Designing a nanobody against a peptidoglycan-binding protein

How does a binder cover a surface where oily side chains lie beside charged ones? Burying the former is generally favorable, while stripping water from the latter has a cost. This largely helical site on a peptidoglycan-binding protein from Oscillospiraceae poses that problem. All structures and binding effects here come from computation, not experiment.

Target: MYSTPSNEILRQAQQACKAMAPLLAPLEDCPVNGRHCAATRRNLCRLQRMMGLPQTGEADEAMVRRLQRLNQLCQVCVKAHGPGYAVN

Starting nanobody: QVQLQESGGGSVQAGGSLKLSCAASGRTFSDLIIGWFRQAPGQDREFVATILLEGTTIYADSVKGRFTISRDNAKNTGYLQMNSLKPEDTAVYYCAAANILEDGTSSGFDYWGQGTQVTVSS

This is the structural model for those sequences.
Amino acid sequence: MYSTPSNEILRQAQQACKAMAPLLAPLEDCPVNGRHCAATRRNLCRLQRMMGLPQTGEADEAMVRRLQRLNQLCQVCVKAHGPGYAVN
Amino acid sequence: QVQLQESGGGSVQAGGSLKLSCAASGRTFSDLIIGWFRQAPGQDREFVATILLEGTTIYADSVKGRFTISRDNAKNTGYLQMNSLKPEDTAVYYCAAANILEDGTSSGFDYWGQGTQVTVSS
């Protein structure tokens, strides 16, 4: 693992935003490159507003965990699981 | 801790309508994402609809345009209005909830109701 923690944290946030953008209408497409940009900041503010959090437009480890959890919920919403799977 | 109880299930002819309710107790309802899932015998559990804290909704393609999810935070209740019902909609319908601001024990919804049967006959 050779990226700085802040670059990787931001990249993970961007990856979640990009995955959710087709599913959540207020979100726009954004890069997944670990660099801050206007699109990334707008998406983070929008998601923070949807979660009832301060709209800082910034991502830390706690925010990444929340975004990844929301993305997982969204993915459950678009995928069905058979009787051999459990949602835990 | 959240407890969820579904109601409003039953039998109806194709083309008919039903409205399901999901009553929540134990925690502040306004902090919860509410979802509906369904499962027919021998089938995978299927996502139906979810409503987020600010009212953003997501629907499965199979129900879009026919089902409407809503919530009444003052009554701690979520709803699923089901119109233009088809025999393929026959299933046990489950209400589910998650609080994304707290660590959950699963990657999906944390709280589940017991289910309510919906049967749509031709």

Numbering is sequential along each chain. Each mutant is built on and compared with the working design, the best so far.

1. Are Ile33Leu and Ser106Ala bad news for binding? Ile33 in CDR1 grazes target Leu70 and Leu73, and Ser106 in CDR3 has a backbone hydrogen bond with target Arg69. Yes, very bad news, as predicted. No reliable binding arrangement emerges, so contacts cannot explain the loss.

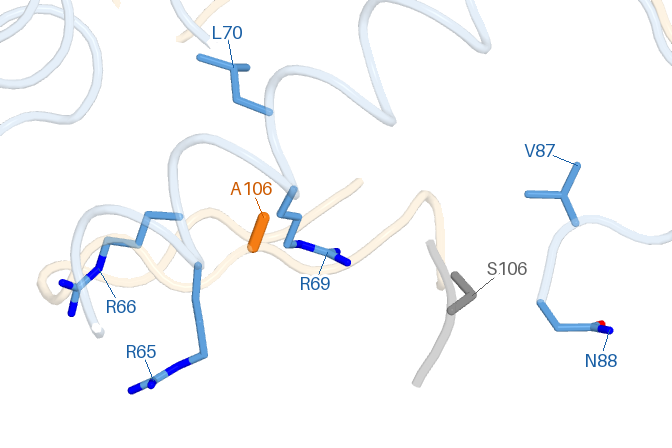
Ser106Ala, overlaid on the earlier pose near target Arg66 and Arg69, with the old side chain gray, the new one orange and the target blue. The close-ups each come from a single predicted structure, whose polar contacts are dashed; the discussion ignores those that don't recur across predictions.

2. In CDR2, Leu53 rests on target Met51 and Glu54 on target Met50. Do Leu53Gln and Glu54Met leave binding intact? Yes, and they greatly improve predicted binding, so both enter the working design. Gln53 keeps its predecessor's contact, while Met54 lies against target Met50 and Gly52 and forms a backbone-to-backbone hydrogen bond with Met50. Removing a charge beside methionine may help, though neither substitution is tested alone.

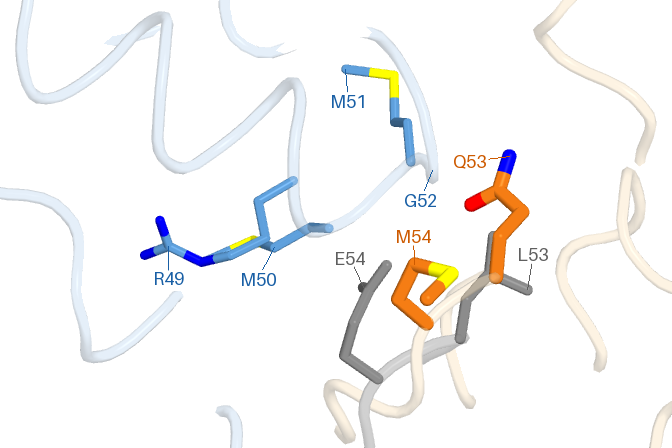
Glu54Met and Leu53Gln beside target Met50, Met51 and Gly52.

3. Thr57 brushes target Val87, and Ser107 leans on target Gln72. With Thr57Leu and Ser107Thr, is binding tightened or loosened? Loosened, by the look of the model. Thr107 still meets Gln72, but Leu57 finds no steady partner, and binder Met54 loses its backbone bond. The larger side chains may nudge the loops out of position.

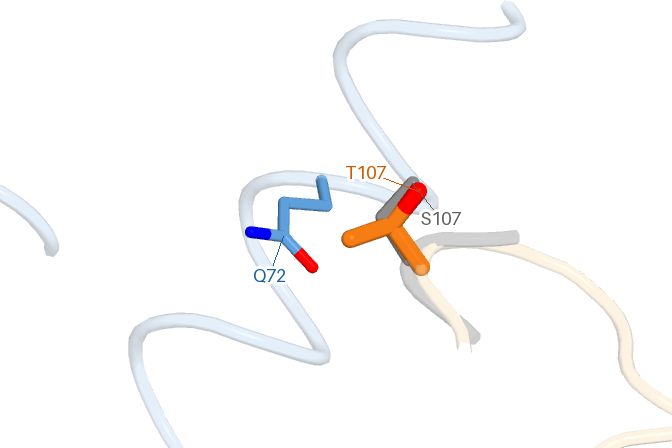
Ser107Thr beside target Gln72.

4. Leu52 sits against target Met50 and Leu70, while Gly104 and Ser106 only skim target Arg69 in this model. Where does the Leu52Tyr, Gly104Lys, Ser106Arg mutant stand relative to the working design? Far behind in predicted binding. Tyr52 keeps the same partners, and both new basic residues graze Arg69. Repulsion between positive charges is plausible, as is crowding by the tyrosine ring.

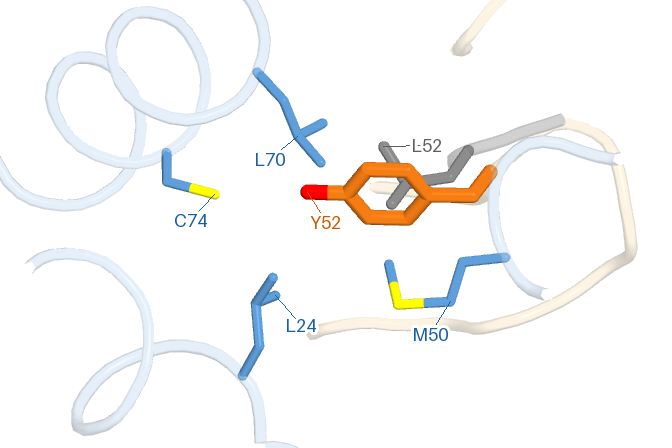
Leu52Tyr among target Leu24, Met50, Leu70 and Cys74.

5. Leu101 contacts the target's Leu53, and Gly104 just reaches target Arg69. Does the Leu101Asp, Gly104Pro mutant hold on as well as before? Yes, and even better in the prediction, so both are kept. The binder shifts, Asp101 forms a salt bridge with target Arg66, and Pro104 settles against Arg69. Charge pairing and a stiffer loop could each contribute.

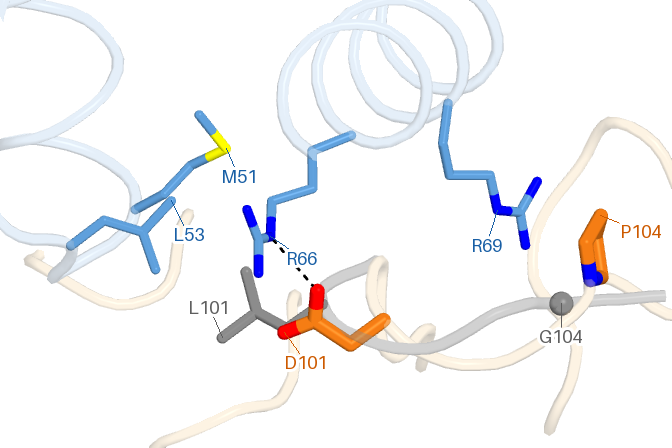
Leu101Asp and Gly104Pro with target Leu53, Arg66 and Arg69.

6. Are Leu52Pro, Ser107Ile and Asp110Ser bad news for binding? Leu52 covers target Met50 and Leu70, Ser107 skims the target helix around Gln72, and Asp110 forms a salt bridge with target Arg69. Yes, the predicted loss is large. The model cannot place this mutant with confidence. Serine cannot replace the charge, and proline may distort CDR2, but the cause is unresolved.

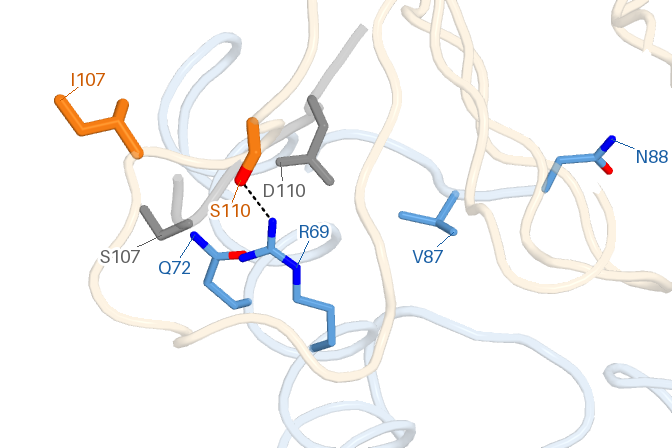
Ser107Ile and Asp110Ser with target Arg69 and Gln72.

7. Ala98 and Phe109 rest on target Leu73, and Ile100 spans target Met51, Arg66 and Arg69. Do Ala98Leu, Ile100Val and Phe109Trp leave binding intact? No, they severely impair computed binding. Trp109 stays on Leu73, but Leu98 only grazes it, and Val100 retains just Arg66. The binder moves, and its Phe37 leaves target Val76. Extra bulk may lever it off the helix.

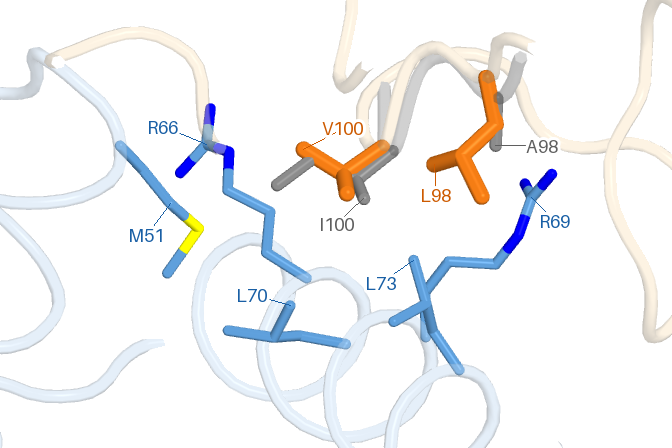
Ile100Val and Ala98Leu with target Met51, Arg66, Arg69 and Leu73.

8. Leu52 contacts target Met50 and Leu70, while Gly108 holds target Arg69 by a backbone hydrogen bond and Asp110 holds it by charge. With Leu52Phe, Gly108Asn and Asp110Ser, is binding tightened or loosened? Much loosened, the model suggests. Phe52 keeps both partners, but the pose shifts and both links to Arg69 vanish, which probably matters more.

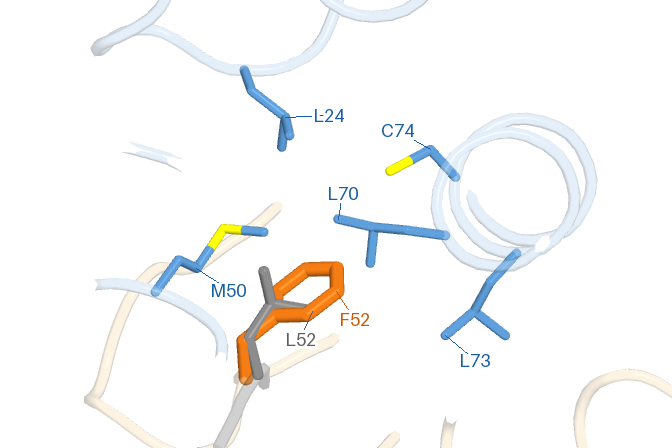
Leu52Phe among target Met50, Leu70 and Leu73.

9. Ile33 lightly touches target Leu70 and Leu73, and Gln53 lies on target Met51. Where does the Ile33Leu, Gln53Ile mutant stand? Behind the working design in predicted binding. Leu33 makes the same faint contacts, while Ile53 draws back from Met51. A side chain branched near the backbone may fit there less well than flexible glutamine.

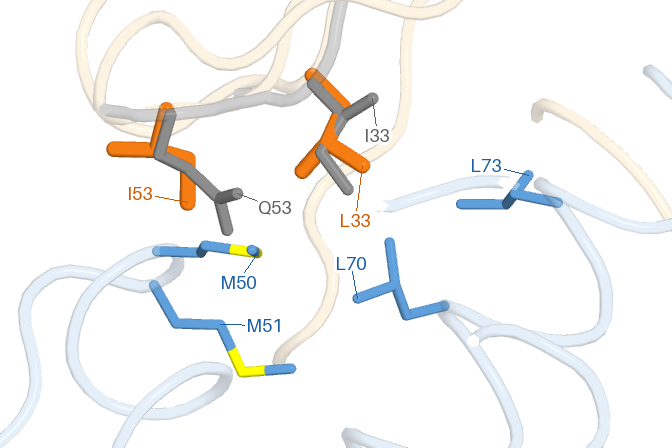
Gln53Ile and Ile33Leu with target Met51, Leu70 and Leu73.

10. Met54 meets target Met50 and Gly52, and Ile100 lies across target Met51, Arg66 and Arg69. Does the Met54Gln, Ile100Asp mutant hold on as well as before? No, it is predicted to hold far less well. Gln54 preserves the backbone bond, and Asp100 gains a salt bridge with Arg66. However, the isoleucine's packing disappears and binder Pro104 leaves Arg69, suggesting that a new ion pair cannot repay the lost nonpolar contact.

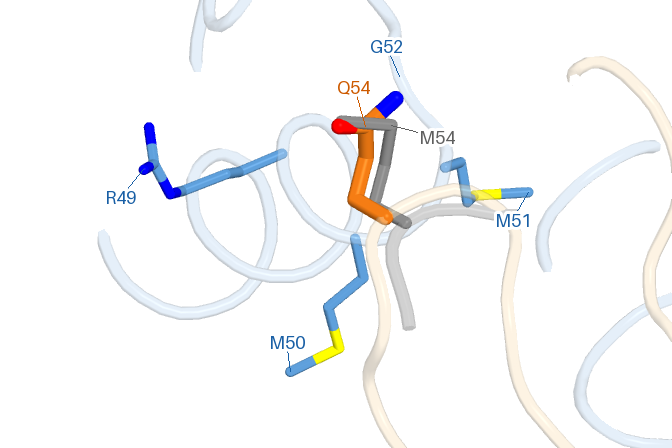
Met54Gln beside target Arg49, Met50 and Gly52.

11. Are Ile58Pro and Asp110Glu bad news for binding? Ile58 nestles against target Leu24 and Cys77, and Asp110 pairs with target Arg69. Yes, predicted binding falls sharply. There is no dependable pose to inspect. Proline could disrupt the strand at the end of CDR2, and glutamate may be too long.

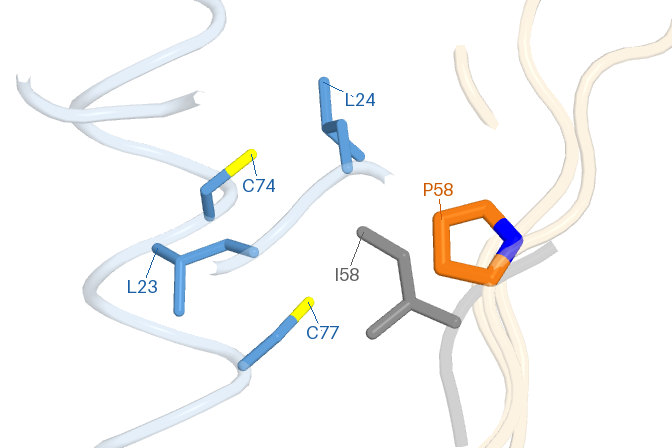
Ile58Pro near target Leu24, Cys74 and Cys77.

12. Ser106 has a backbone hydrogen bond with target Arg69, alongside the Asp110 salt bridge. Do Ser106Trp and Asp110Glu leave binding intact? No, they greatly impair it in the model. Both interactions survive, so the contacts leave the loss unexplained, although a shifted pose hints that the larger residues fit awkwardly.

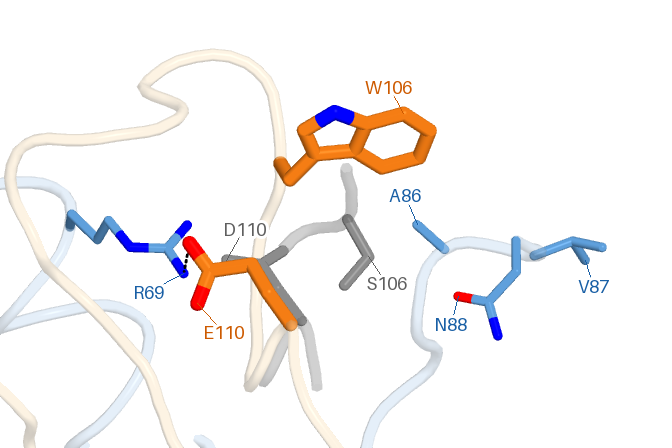
Ser106Trp and Asp110Glu with target Arg69, Val87 and Asn88.

13. Met54 bonds to the backbone of target Met50 and rests on Met50 and Gly52, Asp103 has no lasting partner, and Ser107 skims target Arg69, Gln72, Leu73 and Val76. With Met54Gly, Asp103Pro and Ser107Asp, is binding tightened or loosened? Tightened, by the look of the prediction, and all three join the working design. Gly54 keeps the backbone bond without a side chain, Pro103 makes no steady contact, and Asp107 stays lightly in touch with Arg69. The binder shifts, bringing framework Glu46 and Phe47 onto target His81. That added contact, loop stiffening or complementary charge could explain the gain.

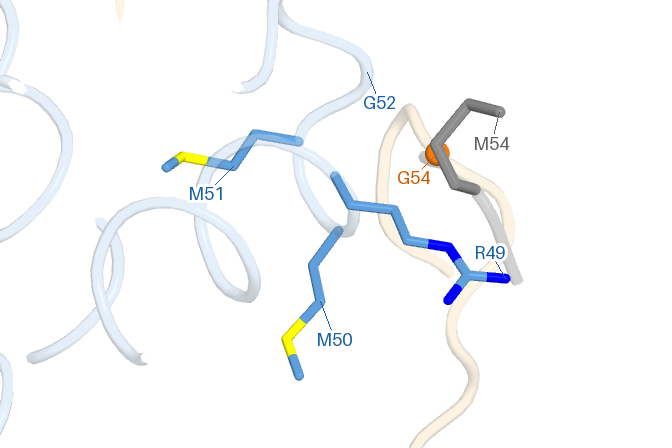
Met54Gly beside target Met50, Met51 and Gly52.

14. Tyr59 brushes target Tyr85, Ala86 and Asn88, and Ala98 sits on target Leu73. Where does the Tyr59Pro, Ala98Val mutant stand? About level in predicted binding with the working design, which is retained. Pro59 loses touch with the target, Val98 still meets Leu73, and binder Ile100 leaves target Met51. Tyr59 seems dispensable, and position 98 appears to tolerate modest growth.

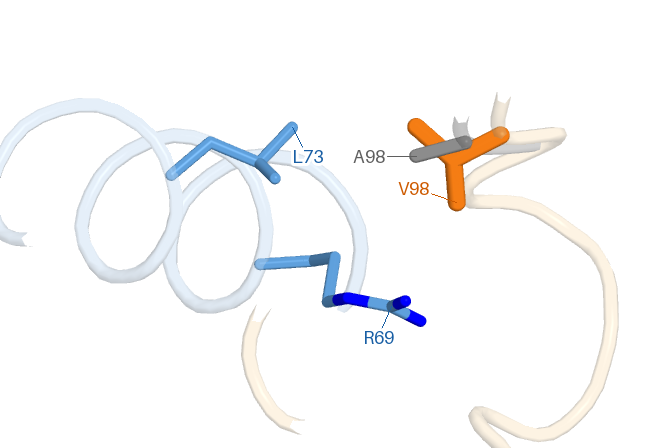
Ala98Val beside target Arg69 and Leu73.

15. Gly55 grazes target Met50, Ile58 contacts target Leu24 and Tyr85, and Phe109 covers target Leu73. Does the Gly55Arg, Ile58Trp, Phe109Tyr mutant hold on as well as before? No, its modelled grip is weaker. Arg55 and Tyr109 keep the old contacts, and Trp58 adds target Cys74 and Cys77, but binder Phe47 loses its packing and hydrogen bond with target His81. Local gains may come at the framework's expense.

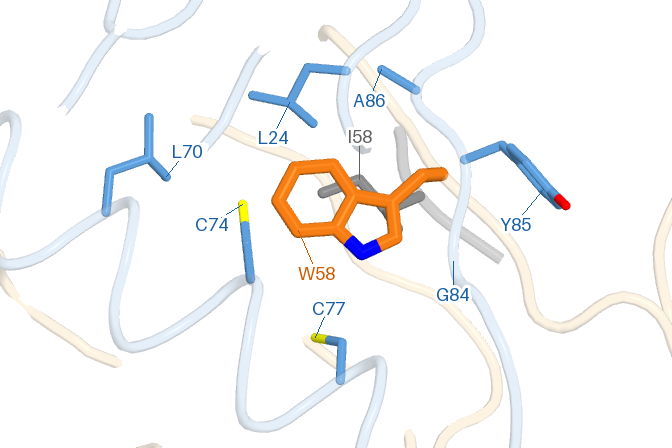
Ile58Trp among target Leu24, Cys74, Cys77 and Tyr85.

16. Are Leu52Lys and Gly108Gln bad news for binding? Leu52 lies against target Met50 and Leu70, and Gly108 has its backbone bond with target Arg69. Yes, the computed decline is steep. No convincing pose is found. Burying a charge among oily residues is a likely penalty, and replacing glycine may strain CDR3.

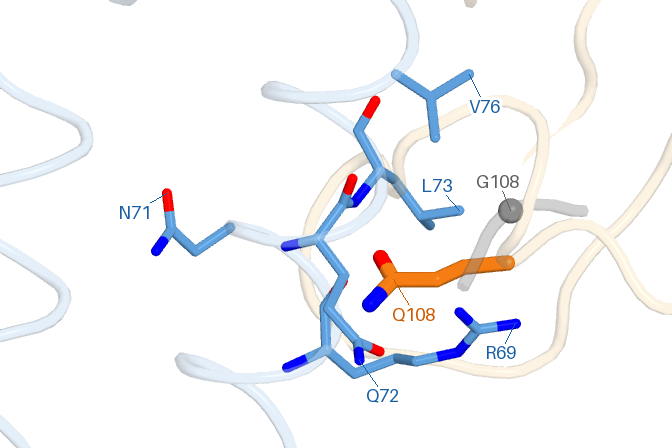
Gly108Gln, overlaid on the earlier pose near target Arg69, Gln72 and Leu73.

17. Gln53 rests on target Met51, Thr57 bonds backbone to backbone with target Asn88, and Asp101 pairs with target Arg66. Do Gln53Tyr, Thr57Leu and Asp101Leu leave binding intact? No, they are expected to impair it badly. Tyr53 reaches target Met50 as well as Met51, and Leu101 returns to target Leu53. The salt bridge goes, as do the backbone bonds from binder positions 54 and 57, and the added packing apparently cannot compensate.

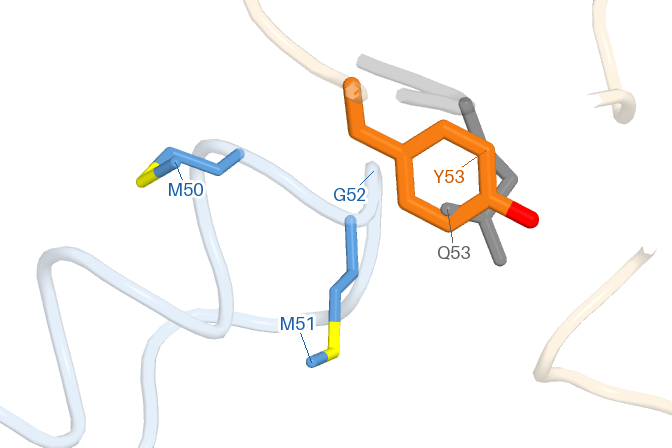
Gln53Tyr beside target Met50, Met51 and Gly52.

18. Gly54 and Gly108 have backbone hydrogen bonds with target Met50 and Arg69, respectively. With Gly54Gln and Gly108Phe, is binding tightened or loosened? Loosened, according to the model. Both bonds persist and both side chains add packing, yet binder Ala98 leaves target Leu73 and Ser106 loses its bond with Arg69. The phenylalanine may displace its neighbors.

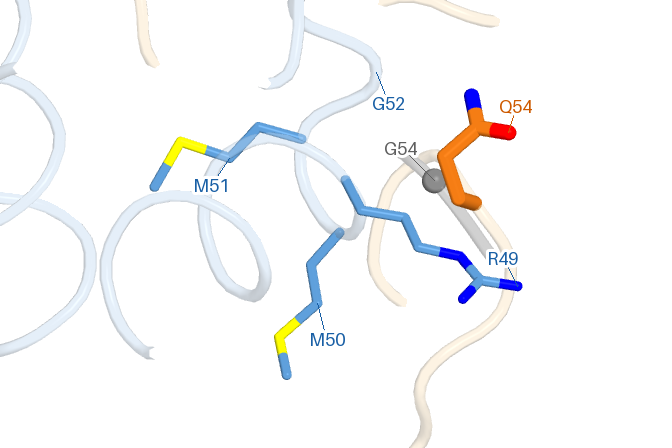
Gly54Gln beside target Met50 and Gly52.

19. Gln53 contacts target Met51, and Pro104 leans on target Arg69. Where does the Gln53Pro, Pro104Gly mutant stand? Behind the working design in computed binding. Pro53 keeps its contact, but Gly104 scarcely reaches Arg69, and binder Ser106 loses its bond there. A floppier CDR3 is a reasonable explanation, though Pro53 may share the blame.

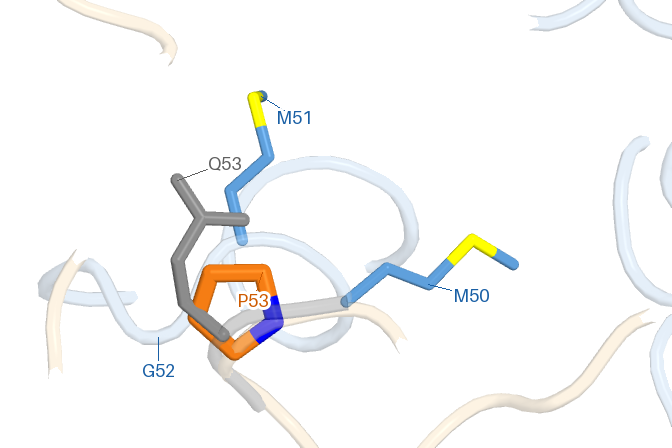
Gln53Pro beside target Met50, Met51 and Gly52.

The best design is mutant 13, which differs from the start by Leu53Gln, Glu54Gly, Leu101Asp, Asp103Pro, Gly104Pro and Ser107Asp. It is predicted to bind far better than the starting nanobody, through a confidently modelled interface.

Final nanobody: QVQLQESGGGSVQAGGSLKLSCAASGRTFSDLIIGWFRQAPGQDREFVATILQGGTTIYADSVKGRFTISRDNAKNTGYLQMNSLKPEDTAVYYCAAANIDEPPTSDGFDYWGQGTQVTVSS

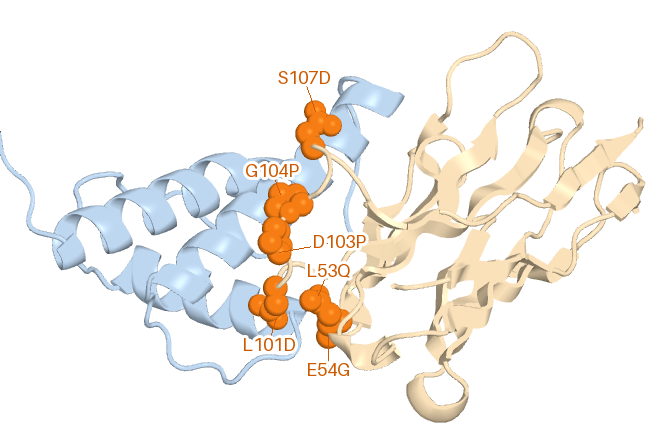
The final complex, with the target pale blue, the binder pale orange and the side chains that differ from the start as orange spheres.

What does this target want from a binder? Substitutions are always tested in groups here, so each positional preference is an inference. Around target Arg66 and Arg69, the predictions favor a CDR3 that combines charge with packing. Asp101 and Asp110 supply salt bridges, nonpolar Ile100 and Pro104 lie against the arginines, and small Ser106 and Gly108 support backbone hydrogen bonds.

On the target's oily patches, they favor moderate bulk: binder Leu52 against Met50 and Leu70, binder Ile58 against Leu24 and Tyr85, and binder Phe109, with alanine or valine at 98, against Leu73. Flexible Gln53 suits target Met51, while binder positions 54 and 57 bond through their backbones to target Met50 and Asn88. Framework Phe37, Glu46 and Phe47 extend the interface over target Val76, Cys77 and His81.

The predictions disfavor mutants that put positive charge near target Arg69, bury charge at binder positions 52 or 100, replace Asp110 or Gly108, or force bigger rings into already packed positions. An added contact is no sign of better predicted binding if it costs the interactions around it.